Researcher: The target is the sulfate transporter/antisigma-factor antagonist STAS protein from Desulfocurvibacter africanus, or perhaps one domain of it. The chosen site is mostly greasy helix surface, with charged and polar groups scattered through it. A binder has to cover the grease without stranding those groups. The binder here is an 86-residue minibinder, and these are the starting sequences.

Target: MGNCEKVDDRLVLSGEFTIEHAADLKAFLAEAAAAGGPGLVDLTQVTRAGISLFQLLISFATTMEASGFDVRFTGLNEYLTSLAETAGVRDALAPHIAEGG
Starting binder: GSKYSEEEALEFLKKHLTKEELKELVDGFALEDAFPNGYAIYKVTYNFVRKRLKLAKYPEEMAKDVVKLLKKLRKEKEKKEEEESQ

The two are predicted to dock like this:
Amino acid sequence: MGNCEKVDDRLVLSGEFTIEHAADLKAFLAEAAAAGGPGLVDLTQVTRAGISLFQLLISFATTMEASGFDVRFTGLNEYLTSLAETAGVRDALAPHIAEGG
Amino acid sequence: GSKYSEEEALEFLKKHLTKEELKELVDGFALEDAFPNGYAIYKVTYNFVRKRLKLAKYPEEMAKDVVKLLKKLRKEKEKKEEEESQ
Repeated sequence: MGNCEKVDDRLVLSGEFTIEHAADLKAFLAEAAAAGGPGLVDLTQVTRAGISLFQLLISFATTMEASGFDVRFTGLNEYLTSLAETAGVRDALAPHIAEGG
Repeated sequence: GSKYSEEEALEFLKKHLTKEELKELVDGFALEDAFPNGYAIYKVTYNFVRKRLKLAKYPEEMAKDVVKLLKKLRKEKEKKEEEESQ
């Protein structure tokens, strides 16, 4: 039940992002990577996430950086921050986290 | 040889991951083709497993064997799905 859309210079994710919905997120991010951006991903409205969200976000960031584009994540709330810590991916995300958004 | 048995890796998975977490990790390997660099899928999975091993007081070095088992489970799932499509 997650939604992905490009709003101005941001990629806005809202709702639920678990493995059951990963194909849609994969396609959305792959299209953005092929277009060379935008590289600002707004997570403010993500309400539920599985490990697959972080797998895809980190893969997206890695791909974009290999092509010379910076990627930043904004809006990591307490829920997403706690999940990233529990999942052991906080260090992989840290270089991409935008402060204050 | 192998540093840790497949039985030990399976026991860890059964005891220390939820069914939802296990589904996420196993099916997550289908995402390796998402981008030209599939290494991030492996790296995220490895770090998740390593942290869970540490929290459960297992050797962190077992992470390699656990991830190997997860990939094997994914391949077995794909084989089953192919056979059932006949």

What does the starting design do at this site?

Modeller: Binder helix 2 lies near the target's I19, A22 and I51. Binder E20 forms a salt bridge with target R48, and E24 hydrogen-bonds to the target around I19, I51 and S52. The loop puts F35 among the target's L29, A30, S59, F60 and T63. On helix 3, binder V44, F48 and K51 meet the target's I58, A87 and E85. Structures and binding effects alike are computed: models generate the interfaces and scoring them gives the predictions, with nothing measured.

Researcher: Start with F48→L. The baseline's F48, on helix 3, packs against target I51 and A87. Does F48→L strengthen or weaken the complex with the target?

Modeller: Neither, by prediction; the two rank about level, and the baseline stays. L48 now rests on target V89, while binder K51 trades its salt bridge with target E85 for one with D91. Leucine is also greasy, which probably explains why so little changes.

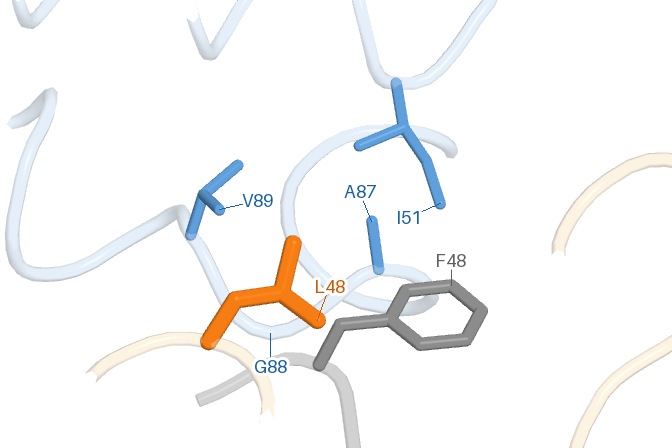
Close-up of F48→L, with the old side chain gray, the new one orange and target residues I51, A87, G88 and V89 blue. In every panel, a dashed line is a polar contact in that particular model; only those that persist from model to model count as bonds in the text.

Researcher: Next, a variant with E20→Q, E24→Y and A34→R. Binder E20 pairs with target R48. E24 hydrogen-bonds to S52 and to the backbone of I19, I51 and S52, though it sits close to the target's like-charged E20. A34 touches target K26. Is complex formation favoured or disfavoured by these edits?

Modeller: Disfavoured, and the predicted drop is large. The baseline stays. The variant's interface isn't modelled with confidence, so its new contacts can't be read. Q20 lacks the charge to pair with R48, and R34 brings a positive charge towards K26; either may contribute, but the edits aren't separated.

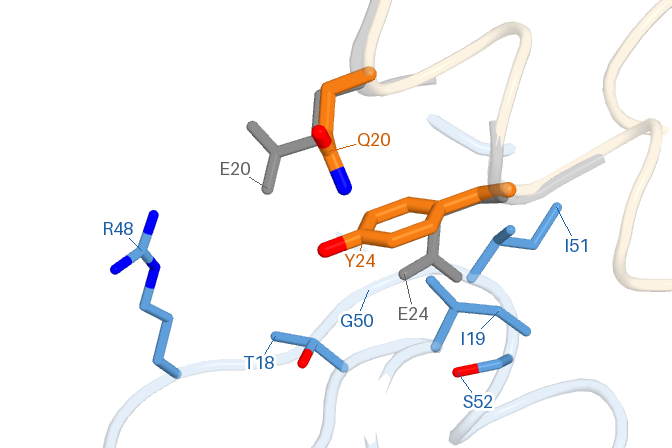
Close-up of E24→Y and E20→Q, with target T18, I19, R48, G50, I51 and S52.

Researcher: Now K23→E, L25→H and F35→Y together. On helix 2, K23 packs on target I19 and L25 on I51. In the loop, F35 sits against L29, A30, S59, F60 and T63. Do these edits favour binding or disfavour it?

Modeller: They disfavour it, the prediction says, and the baseline is unchanged. Again the model gives no reliable interface for the variant. Each edit adds polarity or negative charge where the old side chain met greasy residues, a plausible cause, though no single edit can be blamed.

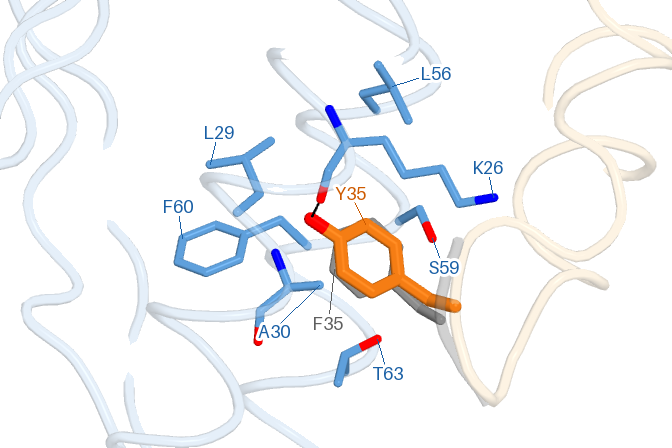
Close-up of F35→Y, with target K26, L29, A30, L56, S59, F60 and T63.

Researcher: A single edit, then: L31→T. The baseline's L31, on helix 2, packs against target A22 and L56. Does the edit strengthen or weaken the complex?

Modeller: It is predicted to weaken it, so L31 stays. The variant's contacts aren't modelled dependably. Threonine is smaller and more polar than leucine, so it likely covers A22 and L56 less well.

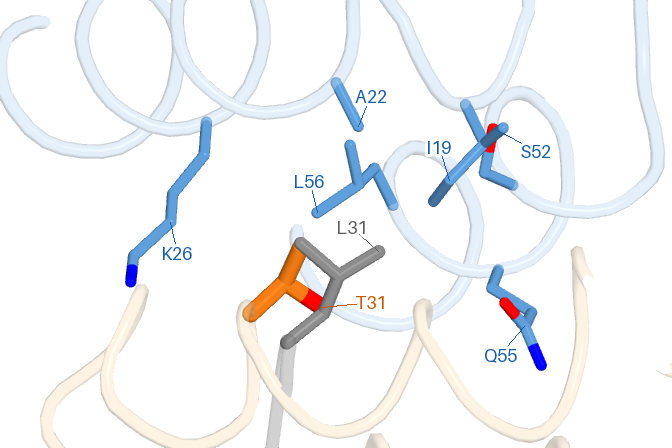
Close-up of L31→T, with target I19, A22, K26, S52, Q55 and L56.

Researcher: What about R52→F, further along helix 3? R52 only grazes target T86. Is complex formation favoured or disfavoured by it?

Modeller: Disfavoured, in the model's estimate, and the baseline holds. With such slight contact beforehand and no trustworthy interface afterwards, the contacts don't explain the result.

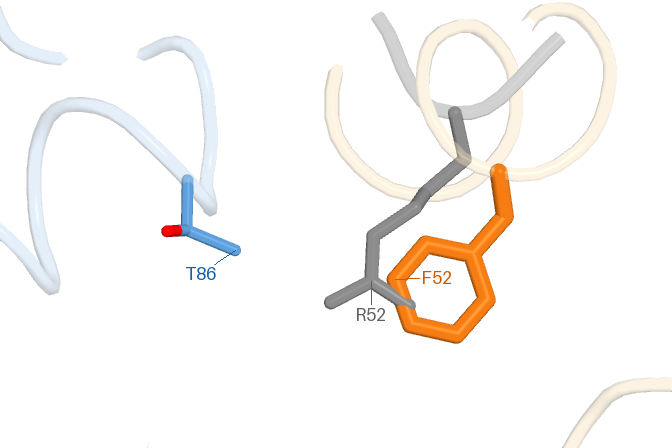
Close-up of R52→F, with target T86.

Researcher: Take K23→R, P36→M and I41→F in one variant. K23 packs on target I19, P36 just reaches T63, and I41, on helix 3, packs on Q55. Does this set favour binding or disfavour it?

Modeller: Favours it, according to the prediction, so all three edits enter the new baseline. R23 touches target I19 and E20 and forms a salt bridge with E20. F41 still packs on Q55, M36 has no lasting contact, and F35's backbone gains a hydrogen bond to T63. The new charge pairing may help, but the edits share the credit.

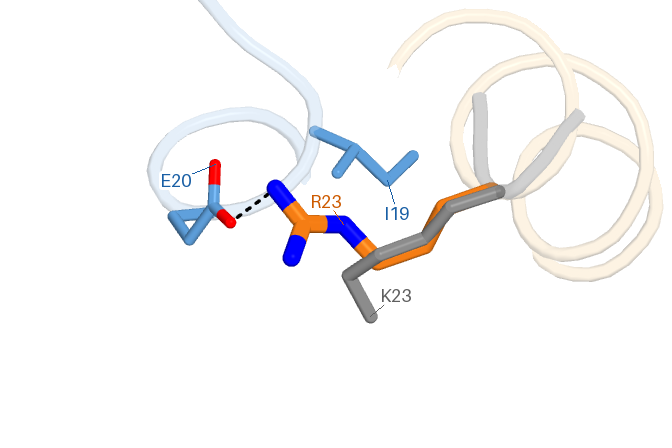
Close-up of K23→R, with target I19 and E20.

Researcher: On that baseline, add K3→P, G28→I and T45→S. K3 has no stable contact with the target. G28, on helix 2, lightly touches target I19 and Q55, and T45, on helix 3, hydrogen-bonds to Q55. Does this strengthen or weaken the complex?

Modeller: Strengthens it, as predicted, and all three edits are carried forward. I28 now packs on target I19, S52, Q55 and L56, S45 keeps the hydrogen bond to Q55, and P3 still touches nothing consistently. Nearby, L31 gains A23 but loses L56, while F35 reaches A33 and M36 reaches L29. Isoleucine gives glycine's bare position a greasy side chain, a likely contributor, though the variant doesn't isolate it.

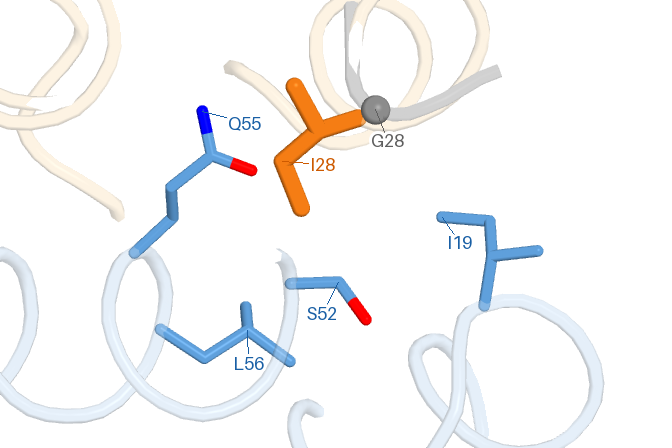
Close-up of G28→I, with target I19, S52, Q55 and L56.

Researcher: Now F41→L alone. In the current baseline F41 packs on target Q55, L56 and S59. Is complex formation favoured or disfavoured?

Modeller: Disfavoured, by prediction, and F41 stays. L41 keeps Q55 but no longer packs on L56 or S59. F35 also loses A33, and M36 loses L29. Leucine is smaller than phenylalanine and lacks its flat ring, so it probably fills this spot less fully.

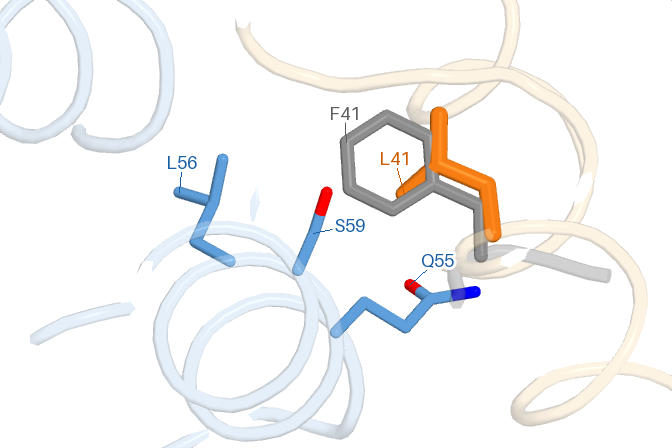
Close-up of F41→L, with target Q55, L56 and S59.

Researcher: Consider L31→I, F35→M and M36→V together. L31 packs on target A22, A23 and K26. F35 covers L29, A30, A33 and F60, and M36 covers K26, L29, L56, S59 and F60. The backbones of L31 and F35 hydrogen-bond to K26 and T63. Does the set favour binding or disfavour it?

Modeller: It disfavours it, with a large predicted loss, so the baseline stands. I31 keeps only A22, V36 only S59, and M35 holds L29, A30 and T63. All three replacements are still greasy, so greasiness alone seems not to be enough; shape and reach may matter too. The edits can't be ranked against each other.

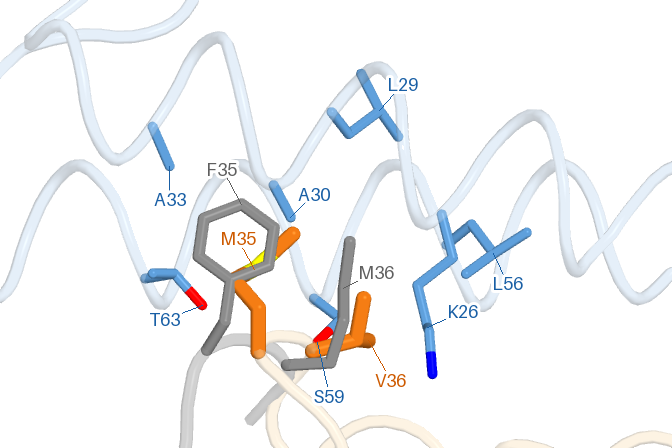
Close-up of F35→M and M36→V, with target K26, L29, A30, A33, L56, S59 and T63.

Researcher: Then R23→G by itself. R23 packs on target E20 and forms a salt bridge with it. Does removing that side chain strengthen or weaken the complex?

Modeller: Weakens it, and by a wide margin in the prediction. R23 stays. The variant has no interface firm enough to describe, but glycine has no charge to offer E20, which is the likeliest reason.

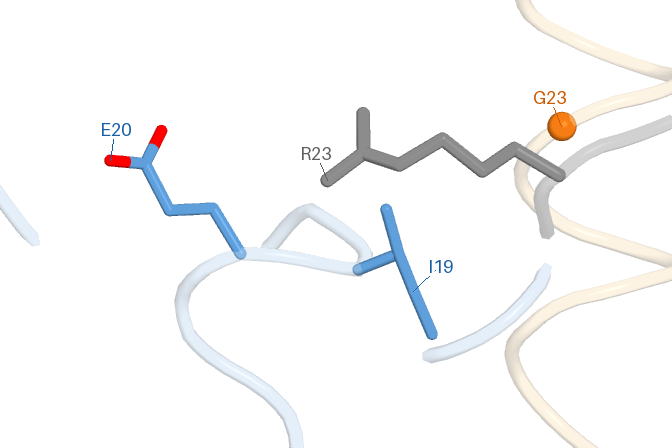
Close-up of R23→G, with target I19 and E20.

Researcher: The next variant has R23→E, D33→A and N37→L. R23 pairs with target E20, D33 forms a salt bridge with K26, and N37's backbone hydrogen-bonds to S59. Is complex formation favoured or disfavoured?

Modeller: Strongly disfavoured, the model predicts, and the baseline is kept. The new contacts are too uncertain to read. E23 would set negative against negative at E20, and A33 can't pair with K26, so lost charge matching is a fair inference. How much each edit costs is unknown.

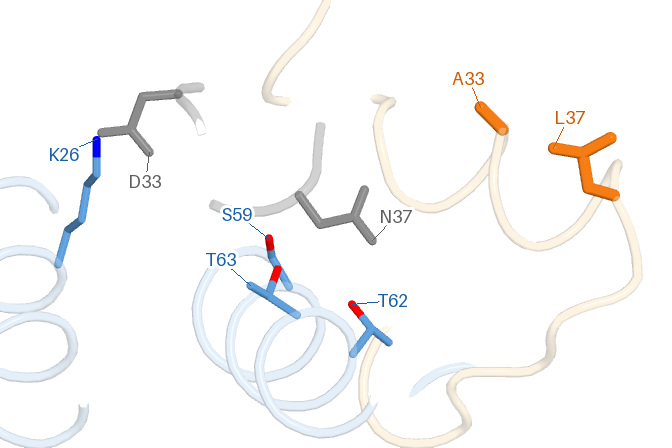
N37→L and D33→A laid onto the earlier design's pose, with target K26, S59, T62 and T63.

Researcher: Now M36→I alone. M36, in the loop, packs on target K26, L29, L56, S59 and F60. Does M36→I favour binding or disfavour it?

Modeller: Disfavours it, on the predicted ranking, so M36 remains. I36 holds K26 and S59 but gives up L29, L56 and F60, and I28 loses L56 as well. Isoleucine is branched and shorter in reach than methionine, which may be why it covers less.

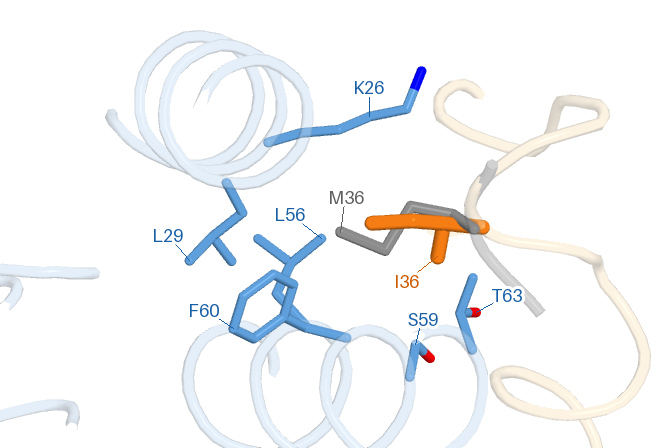
Close-up of M36→I, with target K26, L29, L56, S59, F60 and T63.

Researcher: Try L25→I, N37→S and F41→Y. L25 packs on target I51, N37's backbone bonds to S59, and F41 packs on Q55, L56 and S59. Does this variant form a stronger or weaker complex with the target?

Modeller: A much weaker one, by prediction, and the baseline is unchanged. No dependable contacts come out of the model. Tyrosine adds a polar hydroxyl to a ring that packs partly on greasy L56, which may hurt, but the other edits could matter as much.

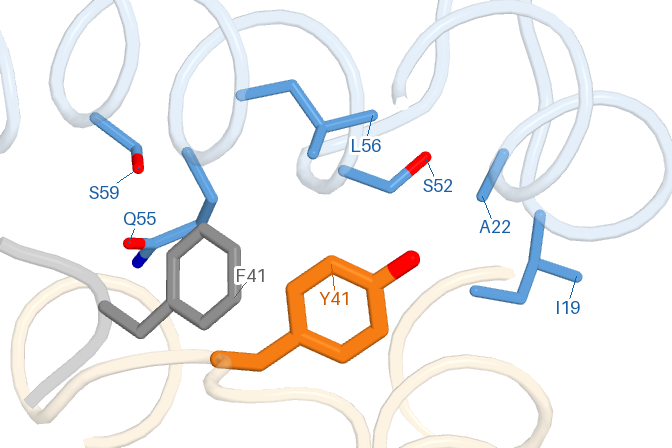
Close-up of F41→Y, with target I19, A22, S52, Q55, L56 and S59.

Researcher: Return to position 25 with L25→Q as the only edit. L25 packs on target I51. Is complex formation favoured or disfavoured by it?

Modeller: Disfavoured, as computed, and L25 stays. Q25 only skims I51. Binder E24 gains packing on S52 but loses T18 and its hydrogen bond to the backbone of I19, and I28 loses L56. Polar glutamine is probably a poor partner for greasy I51.

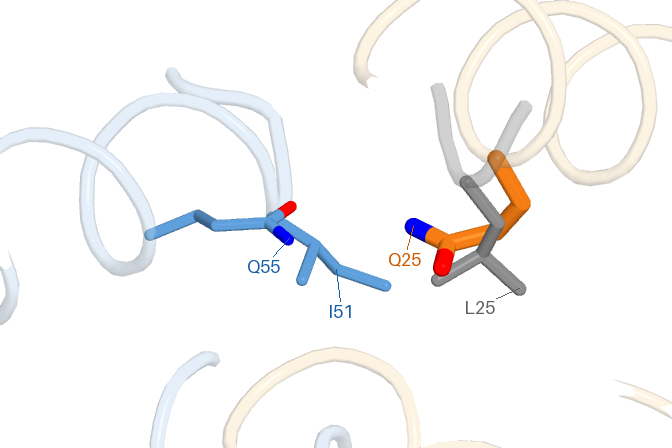
Close-up of L25→Q, with target I51 and Q55.

Researcher: A variant with L31→M, A40→S and V44→F. L31 packs on target A22, A23 and K26, A40 on I58 and S59, and V44 on Q55, I58 and V89. Do these edits favour binding or disfavour it?

Modeller: They disfavour it heavily, in the prediction, and none is kept. The modelled interface is too unsure to give new contacts. Phenylalanine is much bulkier than valine and may crowd the helix 3 contact, but the edits aren't tested apart.

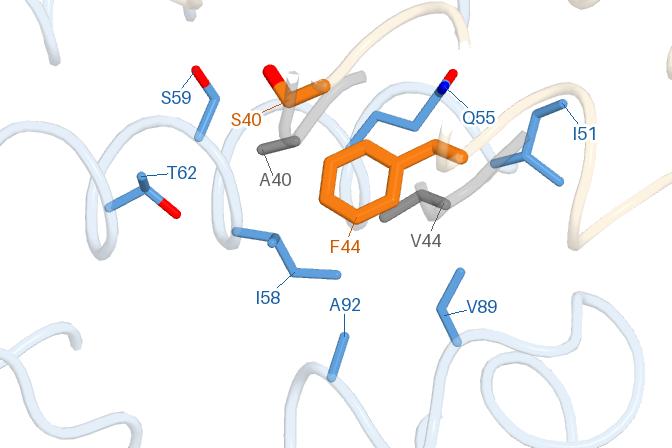
Close-up of V44→F and A40→S, with target I51, Q55, I58, S59, T62, V89 and A92.

Researcher: Next, N47→L alone. N47, on helix 3, lightly touches target A87, G88 and A92. Does it strengthen or weaken the complex?

Modeller: Strengthens it, by prediction, so L47 joins the baseline. L47 still touches A87, G88 and A92 only lightly, and now V89 too, while R23 regains packing on I19. A greasy side chain probably suits the alanines and valine here better than a polar one.

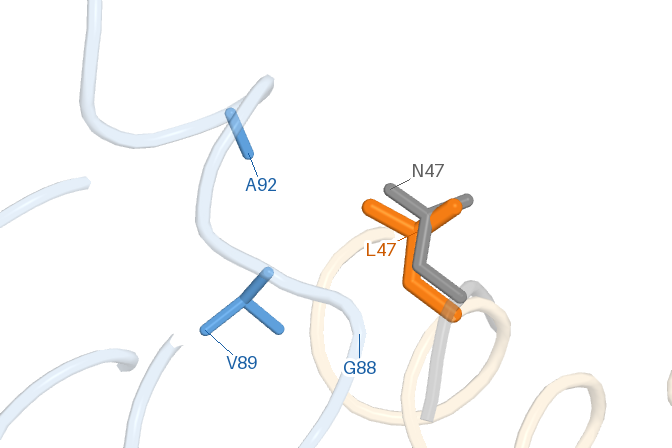
Close-up of N47→L, with target G88, V89 and A92.

Researcher: From that baseline, E24→K, F35→L and F41→A. E24 packs on target T18, I19 and G50 and hydrogen-bonds to I19, I51 and S52. F35 packs on L29, A30, A33, F60 and T63, and F41 on Q55, L56 and S59. The backbones of F35 and F41 bond to T63 and Q55. Is complex formation favoured or disfavoured?

Modeller: Disfavoured, with a steep predicted drop, so the baseline stands. The variant's contacts can't be trusted. Both aromatic rings are gone and the charge at 24 is reversed, so lost packing and lost hydrogen bonds are both reasonable suspects.

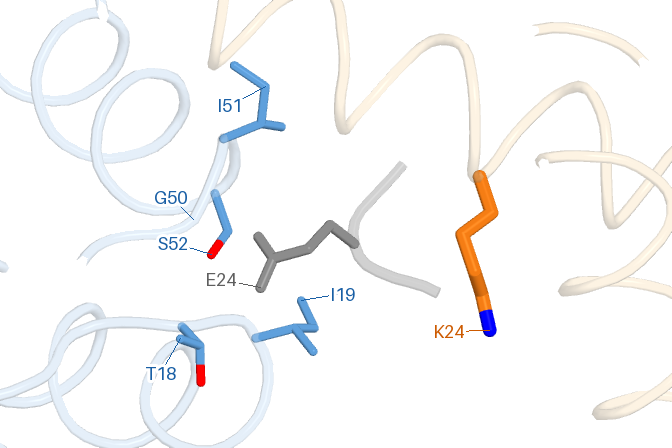
E24→K laid onto the earlier design's pose, with target T18, I19, G50, I51 and S52.

Researcher: And V44→I on its own? V44 currently packs on target Q55 and I58. Does the edit favour binding or disfavour it?

Modeller: Favours it, the prediction says, and I44 is carried forward. I44 keeps Q55 and I58 and also packs on I51 and V89. Isoleucine is slightly larger than valine and just as greasy, which likely lets it cover more.

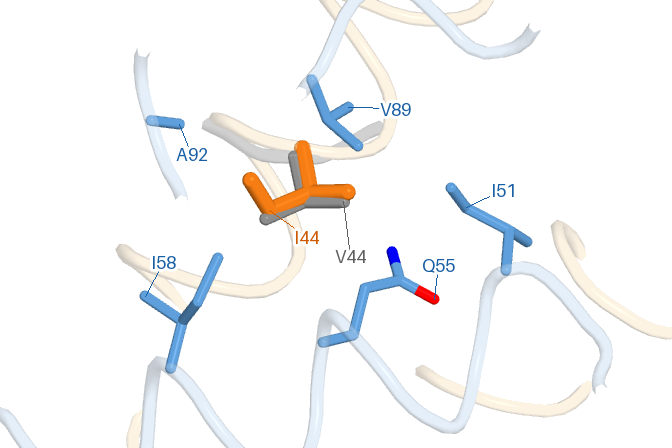
Close-up of V44→I, with target I51, Q55, I58, V89 and A92.

Researcher: Now I28→H, L31→I and A40→K. I28 packs on target I19, S52, Q55 and L56. L31 packs on A22 and A23, with a backbone hydrogen bond to K26, and A40 packs on I58 and S59. Does this set strengthen or weaken the complex?

Modeller: Weakens it, and severely, by prediction. The baseline stays. The binder shifts its pose. H28 keeps only Q55, I31 holds A22 and L56 plus the K26 bond, and K40 has no settled contact. M36 loses K26 and L29, and F41 loses its backbone bond to Q55. Polar or charged side chains at 28 and 40 probably suit the greasy surface badly, though the edits act together.

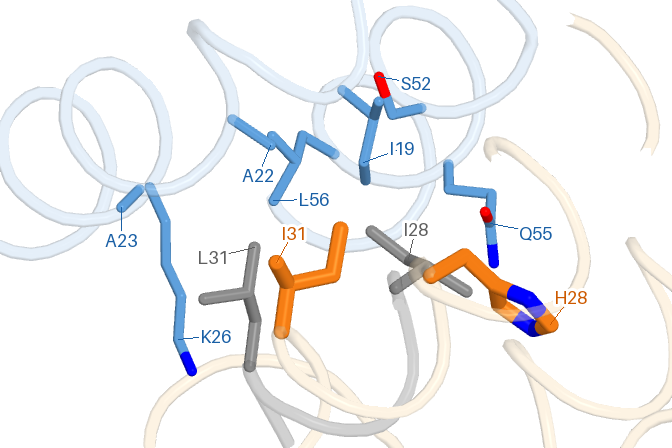
Close-up of L31→I and I28→H, with target I19, A22, A23, K26, S52, Q55 and L56.

Researcher: Which design ends up best, and what does it carry?

Modeller: The V44→I variant, predicted to be far better than the start. It carries K3→P, K23→R, G28→I, P36→M, I41→F, V44→I, T45→S and N47→L.

Final binder: GSPYSEEEALEFLKKHLTKEELRELVDIFALEDAFMNGYAFYKISYLFVRKRLKLAKYPEEMAKDVVKLLKKLRKEKEKKEEEESQ

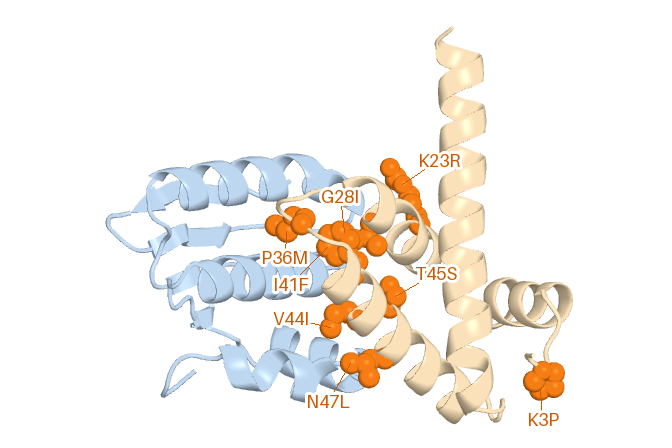
The whole final complex, target pale blue and binder pale orange, with the side chains that differ from the start as orange spheres.

Researcher: So what does this target want from a binder?

Modeller: The predictions favour greasy side chains of the right shape along helix 2: leucine at 25 and 31, near the target's I51 and its A22 and A23, and probably isoleucine at 28, by I19 and L56. L25→Q and L31→T each lose ground alone.

In the loop, they favour methionine at 36 over isoleucine, and seem to favour phenylalanine at 35, whose replacements were only tried in company. On helix 3, phenylalanine at 41 beats leucine, isoleucine at 44 beats valine, and leucine at 47 beats asparagine. Position 48 takes phenylalanine or leucine about equally. Small alanine at 40 looks worth keeping, with less certainty.

Charge needs matching. Arginine at 23 faces the target's E20, and losing it to glycine is costly. Glutamate at 20 opposite R48, glutamate at 24 beside I19, I51 and S52, and aspartate at 33 opposite K26 all look useful, but their edits came in groups.

What to avoid, then, is polarity against the greasy helices, negative charge at 23, and the assumption that any greasy residue will do. R52→F is a caution too: it is predicted to hurt, and the contacts don't show why. Whether any of these designs really binds remains unknown.